The target is a bacterial SMI1/KNR4 family protein.

Target sequence: MIQQKITEIAEILGWSVDFSEPQNGKTDVNFAKYTSYGQDFNFSVELEDDDMEAFIDNIHEYYENFDVDEEAYIWIGSDGHGKNGAPYHIADIVKDMEEAEVMMADLYEAFRQYYSQLELQAV

Starting minibinder sequence: NEELSEEEMEEALERLVAEAEKIAAKGPYDEDEVEAFLQRILKDIPNGEQAAKLIRKVLKVIEQ

Structure prediction before any mutation:
Amino acid sequence: MIQQKITEIAEILGWSVDFSEPQNGKTDVNFAKYTSYGQDFNFSVELEDDDMEAFIDNIHEYYENFDVDEEAYIWIGSDGHGKNGAPYHIADIVKDMEEAEVMMADLYEAFRQYYSQLELQAV
Amino acid sequence: NEELSEEEMEEALERLVAEAEKIAAKGPYDEDEVEAFLQRILKDIPNGEQAAKLIRKVLKVIEQ
């Protein structure tokens, strides 16, 4: 089942995955992972039926449009706290946002490699 | 949020990097001093995205 495989791949990299109820063959896939300084980072992309190629393209598009400067500024303005209640300094926020970009790139690459292997299989 | 020109951004970065180098030269990283410095950048730079960009650049100096 494609949803189980998506979850298995993401969990190896430390992400949690949640799937919405399908509507017209479209499901929202939410990925969540804590950053090093404790932010609960998450994002969602659409899965239409079993179209893995389009799904992987949606992940790629999301992280390509992720602007670390804008995201860091948004998070600086929020009332948050760091890991175990520690102060969430500006330096920590910046590092978490830079990490979030890397985490998404790693997730994309894992899915891309999986799909590439499917295409090479003879059967 | 009033944007700085490219020239104004370069001038701001030059001054802030010089200040960041002084912080780095003092020895062990002082989290309170660094936070106060970064908060001042947020206060002094009207456009938040530009402020964040300057903050990211000066943090590389402080942490190197």

Every structure and outcome here is computed, with nothing measured in an assay.

The first design changes binder Asn47 to Asp, in a loop that makes no steady contact with the target. Predicted affinity stays about level with the starting design. Asp47 makes no steady contact either, so its charge probably has little to act on. Asn47 stays.

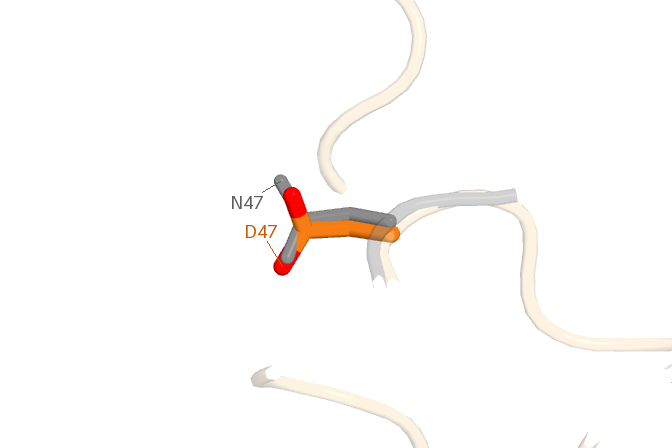
Asn47 to Asp, with the old side chain gray and the new one orange; target residues, blue in the close-ups, are too distant to appear here. The close-ups each come from a single predicted structure, whose polar contacts are dashed; the discussion ignores those that don't recur across predictions.

Next is Leu38 to Thr in the binder's second helix, where the leucine rests against target Ile90 and Ala91. In predicted standing, this design roughly matches the best design so far. Thr38 keeps Ile90 but no longer reaches Ala91, and binder Glu35 stops packing against Ile90. The threonine methyl may preserve enough nonpolar contact. Leu38 is kept.

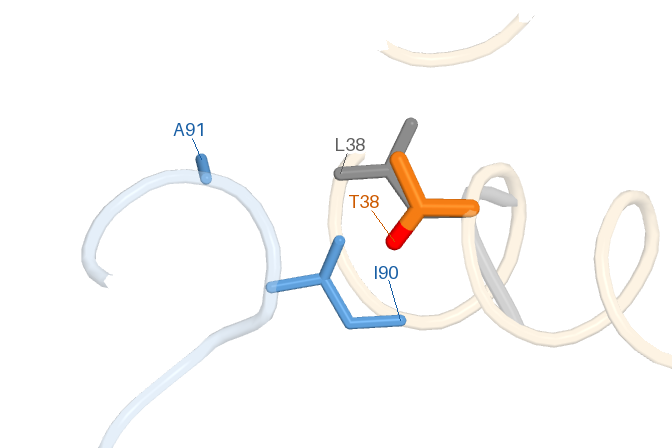
Leu38 to Thr, with target Ile90 and Ala91.

Gly48 to Pro alters the start of the binder's third helix, where the glycine just grazes target Tyr73. The variant is expected to bind about as well as the best design so far. Pro48 packs against Tyr73, as does binder Glu49, which eases away from the acidic target residues Asp67 and Glu70. Binder Arg56 adds contact with target Ala72. These contacts bring no clear gain, and Gly48 stays.

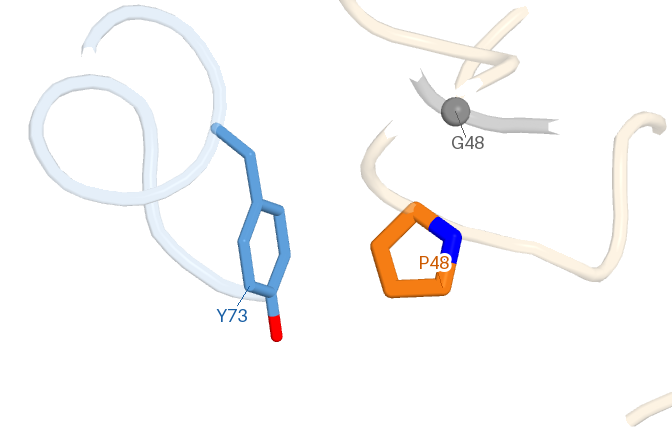
Gly48 to Pro, with target Tyr73.

Leu42 to Glu replaces a second-helix side chain that lies against target Ile76 and Ile90. The substitution lowers predicted affinity sharply. No reliable bound arrangement emerges, so new contacts cannot be assigned. A carboxylate between two isoleucines would lose water without finding a polar partner, a likely cause. Leu42 stays.

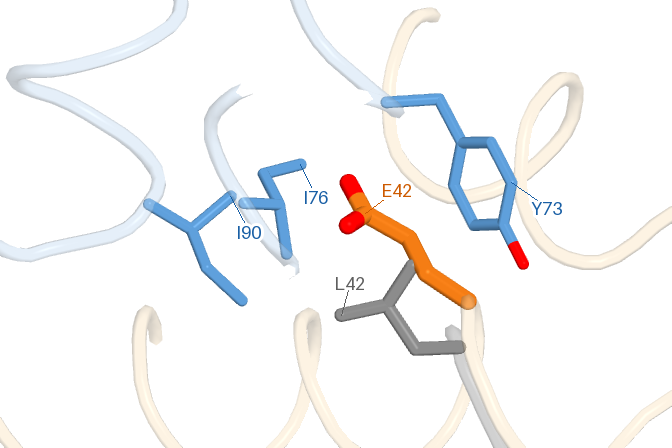
Leu42 to Glu, laid onto the earlier design's pose, with target Tyr73, Ile76 and Ile90.

Leu59 to Gln changes a third-helix residue that touches target Ala91 and Val94. Predicted affinity falls far below that of the best design so far. The binder cannot be placed on the target with confidence. Glutamine is close to leucine in size, which suggests that its polar amide is what suits this nonpolar patch poorly. Leu59 stays.

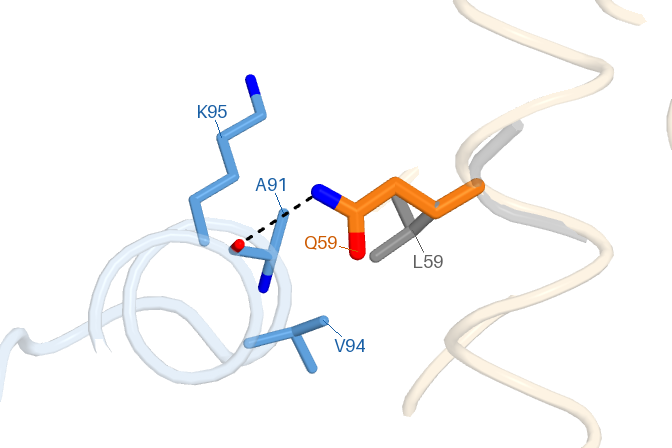
Leu59 to Gln, with target Ala91, Val94 and Lys95.

Glu31 to Thr shortens a second-helix residue that only brushes target His89. This design is predicted to underperform the best design so far. Thr31 has no steady target contact. So faint a contact hardly explains the loss, though threonine is also less favorable in a helix than glutamate. Glu31 stays.

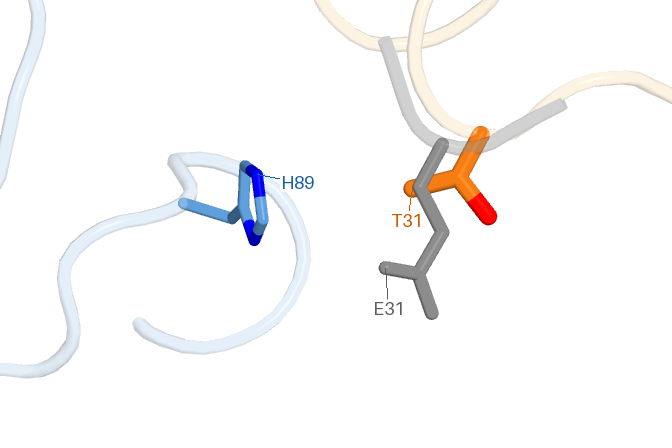
Glu31 to Thr, with target His89.

Lys53 to His changes a third-helix residue that packs against target Asp69. The variant is expected to leave the binder better able to bind. His53 keeps the packing and adds a hydrogen bond to Asp69, while binder Leu42 gains contact with target Tyr73. The compact ring may hold a donor against the carboxylate more steadily than a flexible lysine does. His53 is carried forward in the new best design so far.

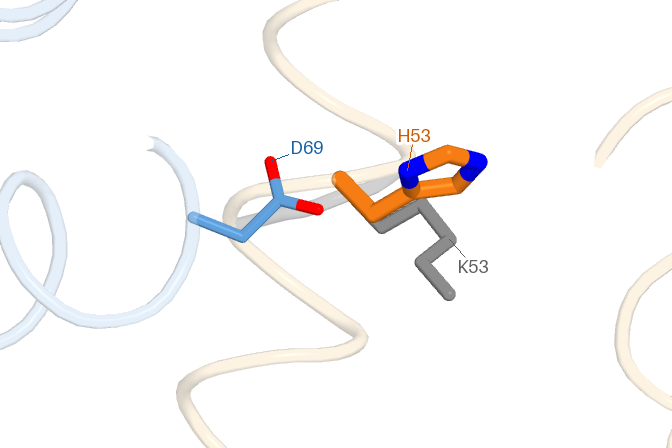
Lys53 to His, with target Asp69.

Gln39 to His is in the second helix. In the current model, the glutamine hydrogen-bonds to the backbone of target Gly80 and packs against Gly80 and Ile90. The substitution leaves predicted affinity essentially unchanged. His39 reproduces all of these contacts, which probably makes it a fair replacement. Binder Glu31 also settles against target His89, and binder Glu35 bonds to the backbone of target Ala91, without clear benefit. Gln39 stays.

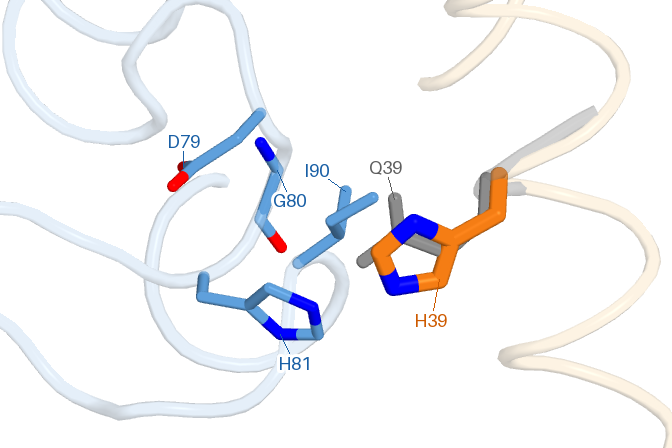
Gln39 to His, with target Asp79, Gly80, His81 and Ile90.

Arg56 to His replaces a third-helix residue that forms salt bridges with target Asp69 and Glu98 and lies against Val68, Val94 and Glu98. Predicted affinity is greatly diminished relative to the best design so far. His56 still touches both valines and hydrogen-bonds to both acids, but the salt bridges are gone, and binder Leu42 loses target Ile76. A short, mostly neutral histidine apparently cannot replace a long cation between two carboxylates. Arg56 stays.

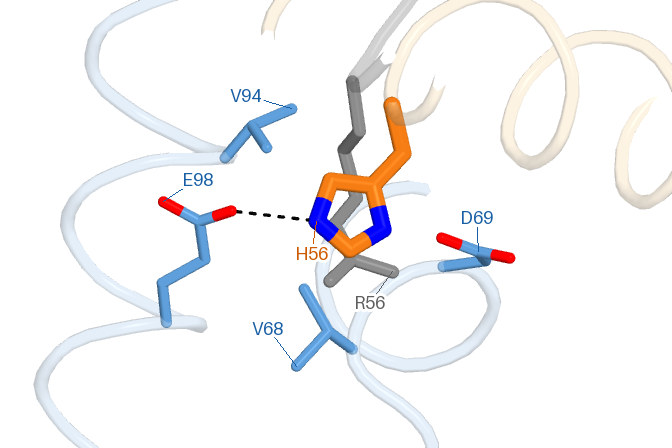
Arg56 to His, with target Val68, Asp69, Val94 and Glu98.

Glu35 to Phe changes a second-helix residue that packs against target His89 and Ile90 and hydrogen-bonds to the Ile90 backbone. In prediction, this design falls well short of the best design so far. It yields no trustworthy model of the complex. Phenylalanine cannot accept that hydrogen bond, and its ring may also crowd the target's loop. Glu35 stays.

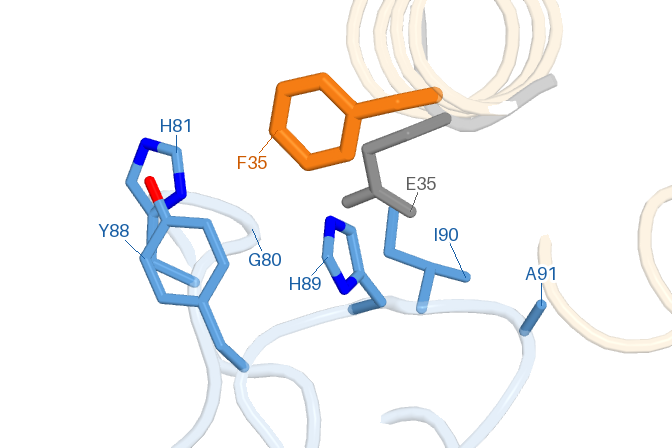
Glu35 to Phe, laid onto the earlier design's pose, with target residues including His89, Ile90 and Ala91.

Leu59 to Lys returns to the third-helix leucine, which now touches target Ala91 and Lys95. The variant is expected to be much less able to bind. Lys59 packs against Ala91 and Val94, but the salt bridge from binder Glu63 to target Lys95 disappears. A positive charge beside Lys95 may disturb that pair, and together with the glutamine result this suggests that the position needs a nonpolar side chain. Leu59 stays.

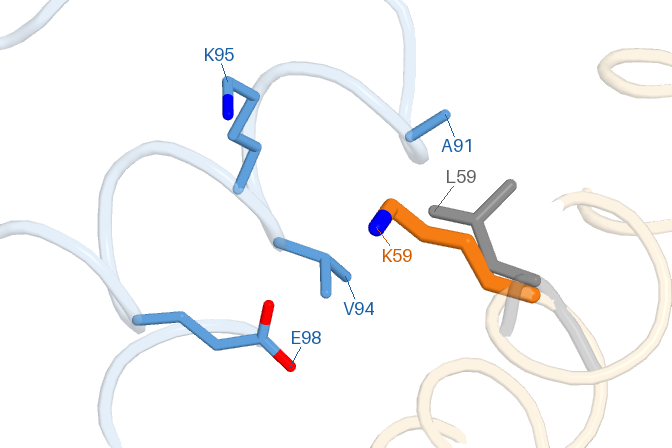
Leu59 to Lys, with target Ala91, Val94, Lys95 and Glu98.

Gln39 to Leu swaps out the amide that bonds to the target's Gly80 backbone and packs against Gly80 and Ile90. The substitution lowers predicted affinity. Leu39 retains the packing but cannot make the hydrogen bond, and binder Glu35 loses both its bond and its packing with Ile90. Binder His53 gains a backbone hydrogen bond to target Asp69, which apparently does not compensate. Gln39 stays.

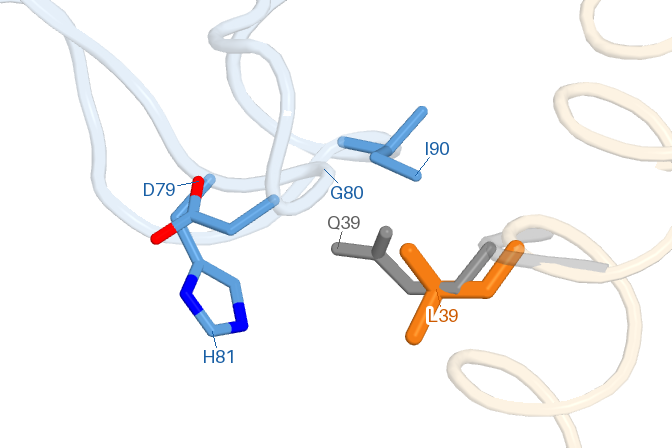
Gln39 to Leu, with target Asp79, Gly80, His81 and Ile90.

Ala52 to Val enlarges a third-helix residue that, in the current model, touches only target Asp69. Predicted affinity improves over the best design so far. Val52 contacts both Asp69 and target Tyr73, although binder Leu42 loses target Ile76. The two extra methyl groups probably fill space beside the tyrosine ring. Val52 is carried forward alongside His53.

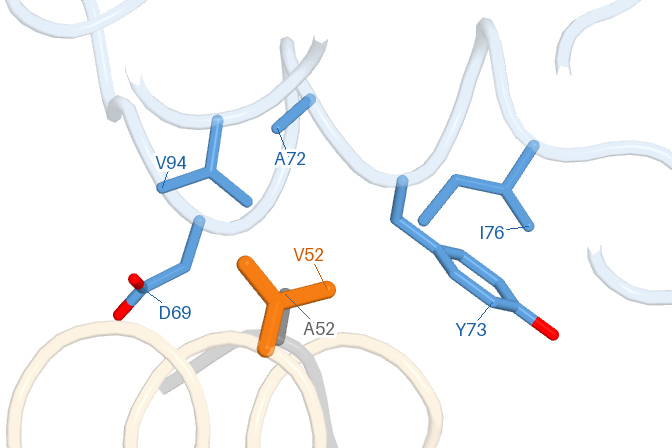
Ala52 to Val, with target Asp69, Ala72, Tyr73, Ile76 and Val94.

Gly48 to Pro is tried again, now with Val52 and His53 present and the glycine still only skimming target Tyr73. This design is predicted to underperform the best design so far. Pro48 again packs against Tyr73, but binder His53 loses its packing with target Asp69. A substitution that was neutral earlier may now interfere with the fit of the altered helix. Gly48 stays.

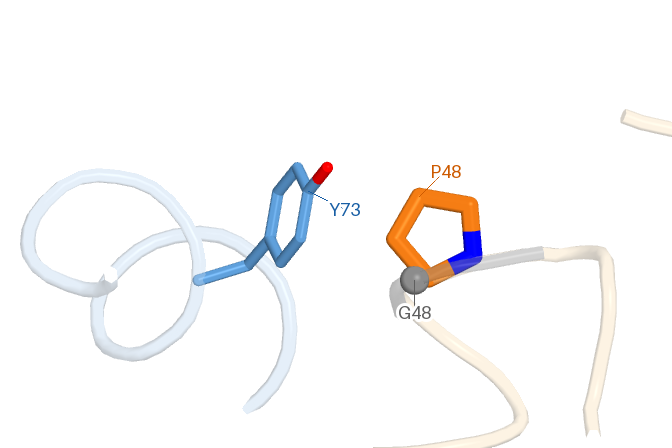
Gly48 to Pro in the design carrying Val52 and His53, with target Tyr73.

Gly48 to Trp puts the largest side chain at the same point of light contact with target Tyr73. The variant is expected to bind far less well. Trp48 lies against target Glu70 and Tyr73, but binder Glu49 loses Asp69 and Glu70, and binder His53 loses its hydrogen bond to Asp69. The bulky ring probably displaces this end of the helix. Gly48 stays.

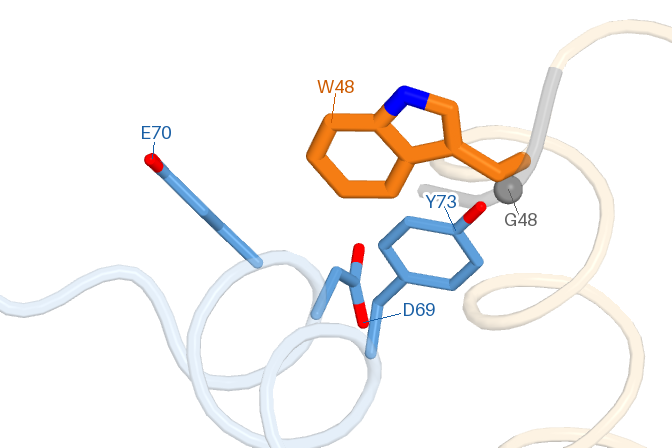
Gly48 to Trp, with target Asp69, Glu70 and Tyr73.

Gly48 to Ala adds a single methyl group where the glycine grazes target Tyr73. The substitution lowers predicted affinity. Ala48 packs against Tyr73 with no other contact changing, so the contacts do not explain the loss. Since proline, tryptophan and alanine all fare worse in this background, glycine's small size or backbone freedom may matter. Gly48 stays.

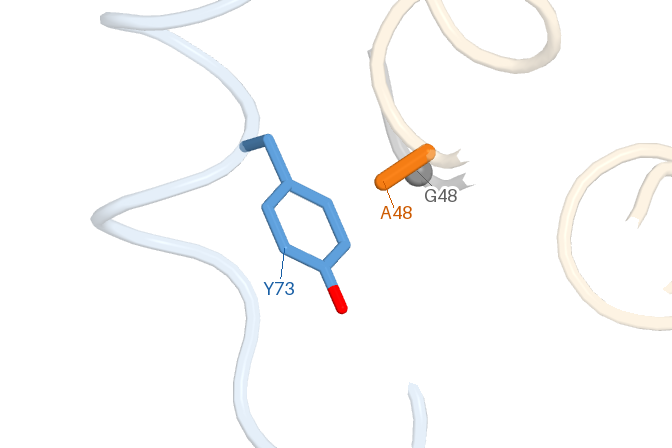
Gly48 to Ala, with target Tyr73.

Gln39 to Phe places an aromatic ring where the glutamine touches target Gly80 and Ile90 and bonds to the Gly80 backbone. Predicted affinity is diminished relative to the best design so far. Phe39 keeps the packing and loses the bond. Elsewhere, binder Glu35 and Lys43 bond to the backbones of target Ala91 and Ser78, respectively, and binder Leu42 regains target Ile76, without making up the difference. Histidine keeps the Gly80 bond and is tolerated, while leucine and phenylalanine lack it and fare worse, so a hydrogen-bonding side chain seems to matter here. Gln39 stays.

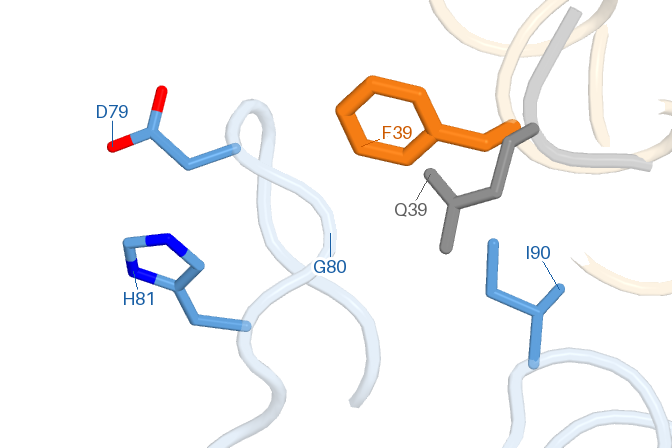
Gln39 to Phe, with target Asp79, Gly80, His81 and Ile90.

The best design overall carries Lys53 to His and Ala52 to Val. Its interface is modelled with confidence, and it is predicted to bind far better than the starting design.

Final sequence: NEELSEEEMEEALERLVAEAEKIAAKGPYDEDEVEAFLQRILKDIPNGEQAVHLIRKVLKVIEQ

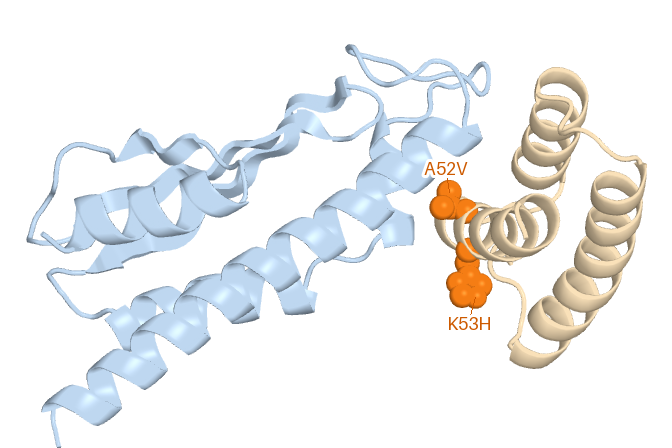
The final complex, with the target pale blue, the binder pale orange, and the changed side chains Val52 and His53 as orange spheres.

For this target, the predictions favor two binder helices that combine nonpolar packing with well-placed polar groups. Binder Leu38 and Ile55 cover target Ile90, Leu59 meets target Ala91, and Leu42 and Val52 meet target Tyr73. Positions 42 and 59 appear to need nonpolar side chains, and position 52 does better with valine than alanine. Position 38 tolerates threonine, while position 55 is untested.

On the polar side, the predictions favor Arg56 bridging target Asp69 and Glu98, His53 bonding to Asp69, Glu35 bonding to the target's Ile90 backbone, and glutamine or histidine at 39 bonding to its Gly80 backbone. Binder Glu63 pairs with target Lys95, though it too is untested. The predictions argue against polar or charged groups at 42 and 59, histidine at 56, nonpolar replacements at 35 and 39, and threonine at 31. With Val52 and His53 in place, they favor leaving position 48 as glycine, even though larger residues make more contact there.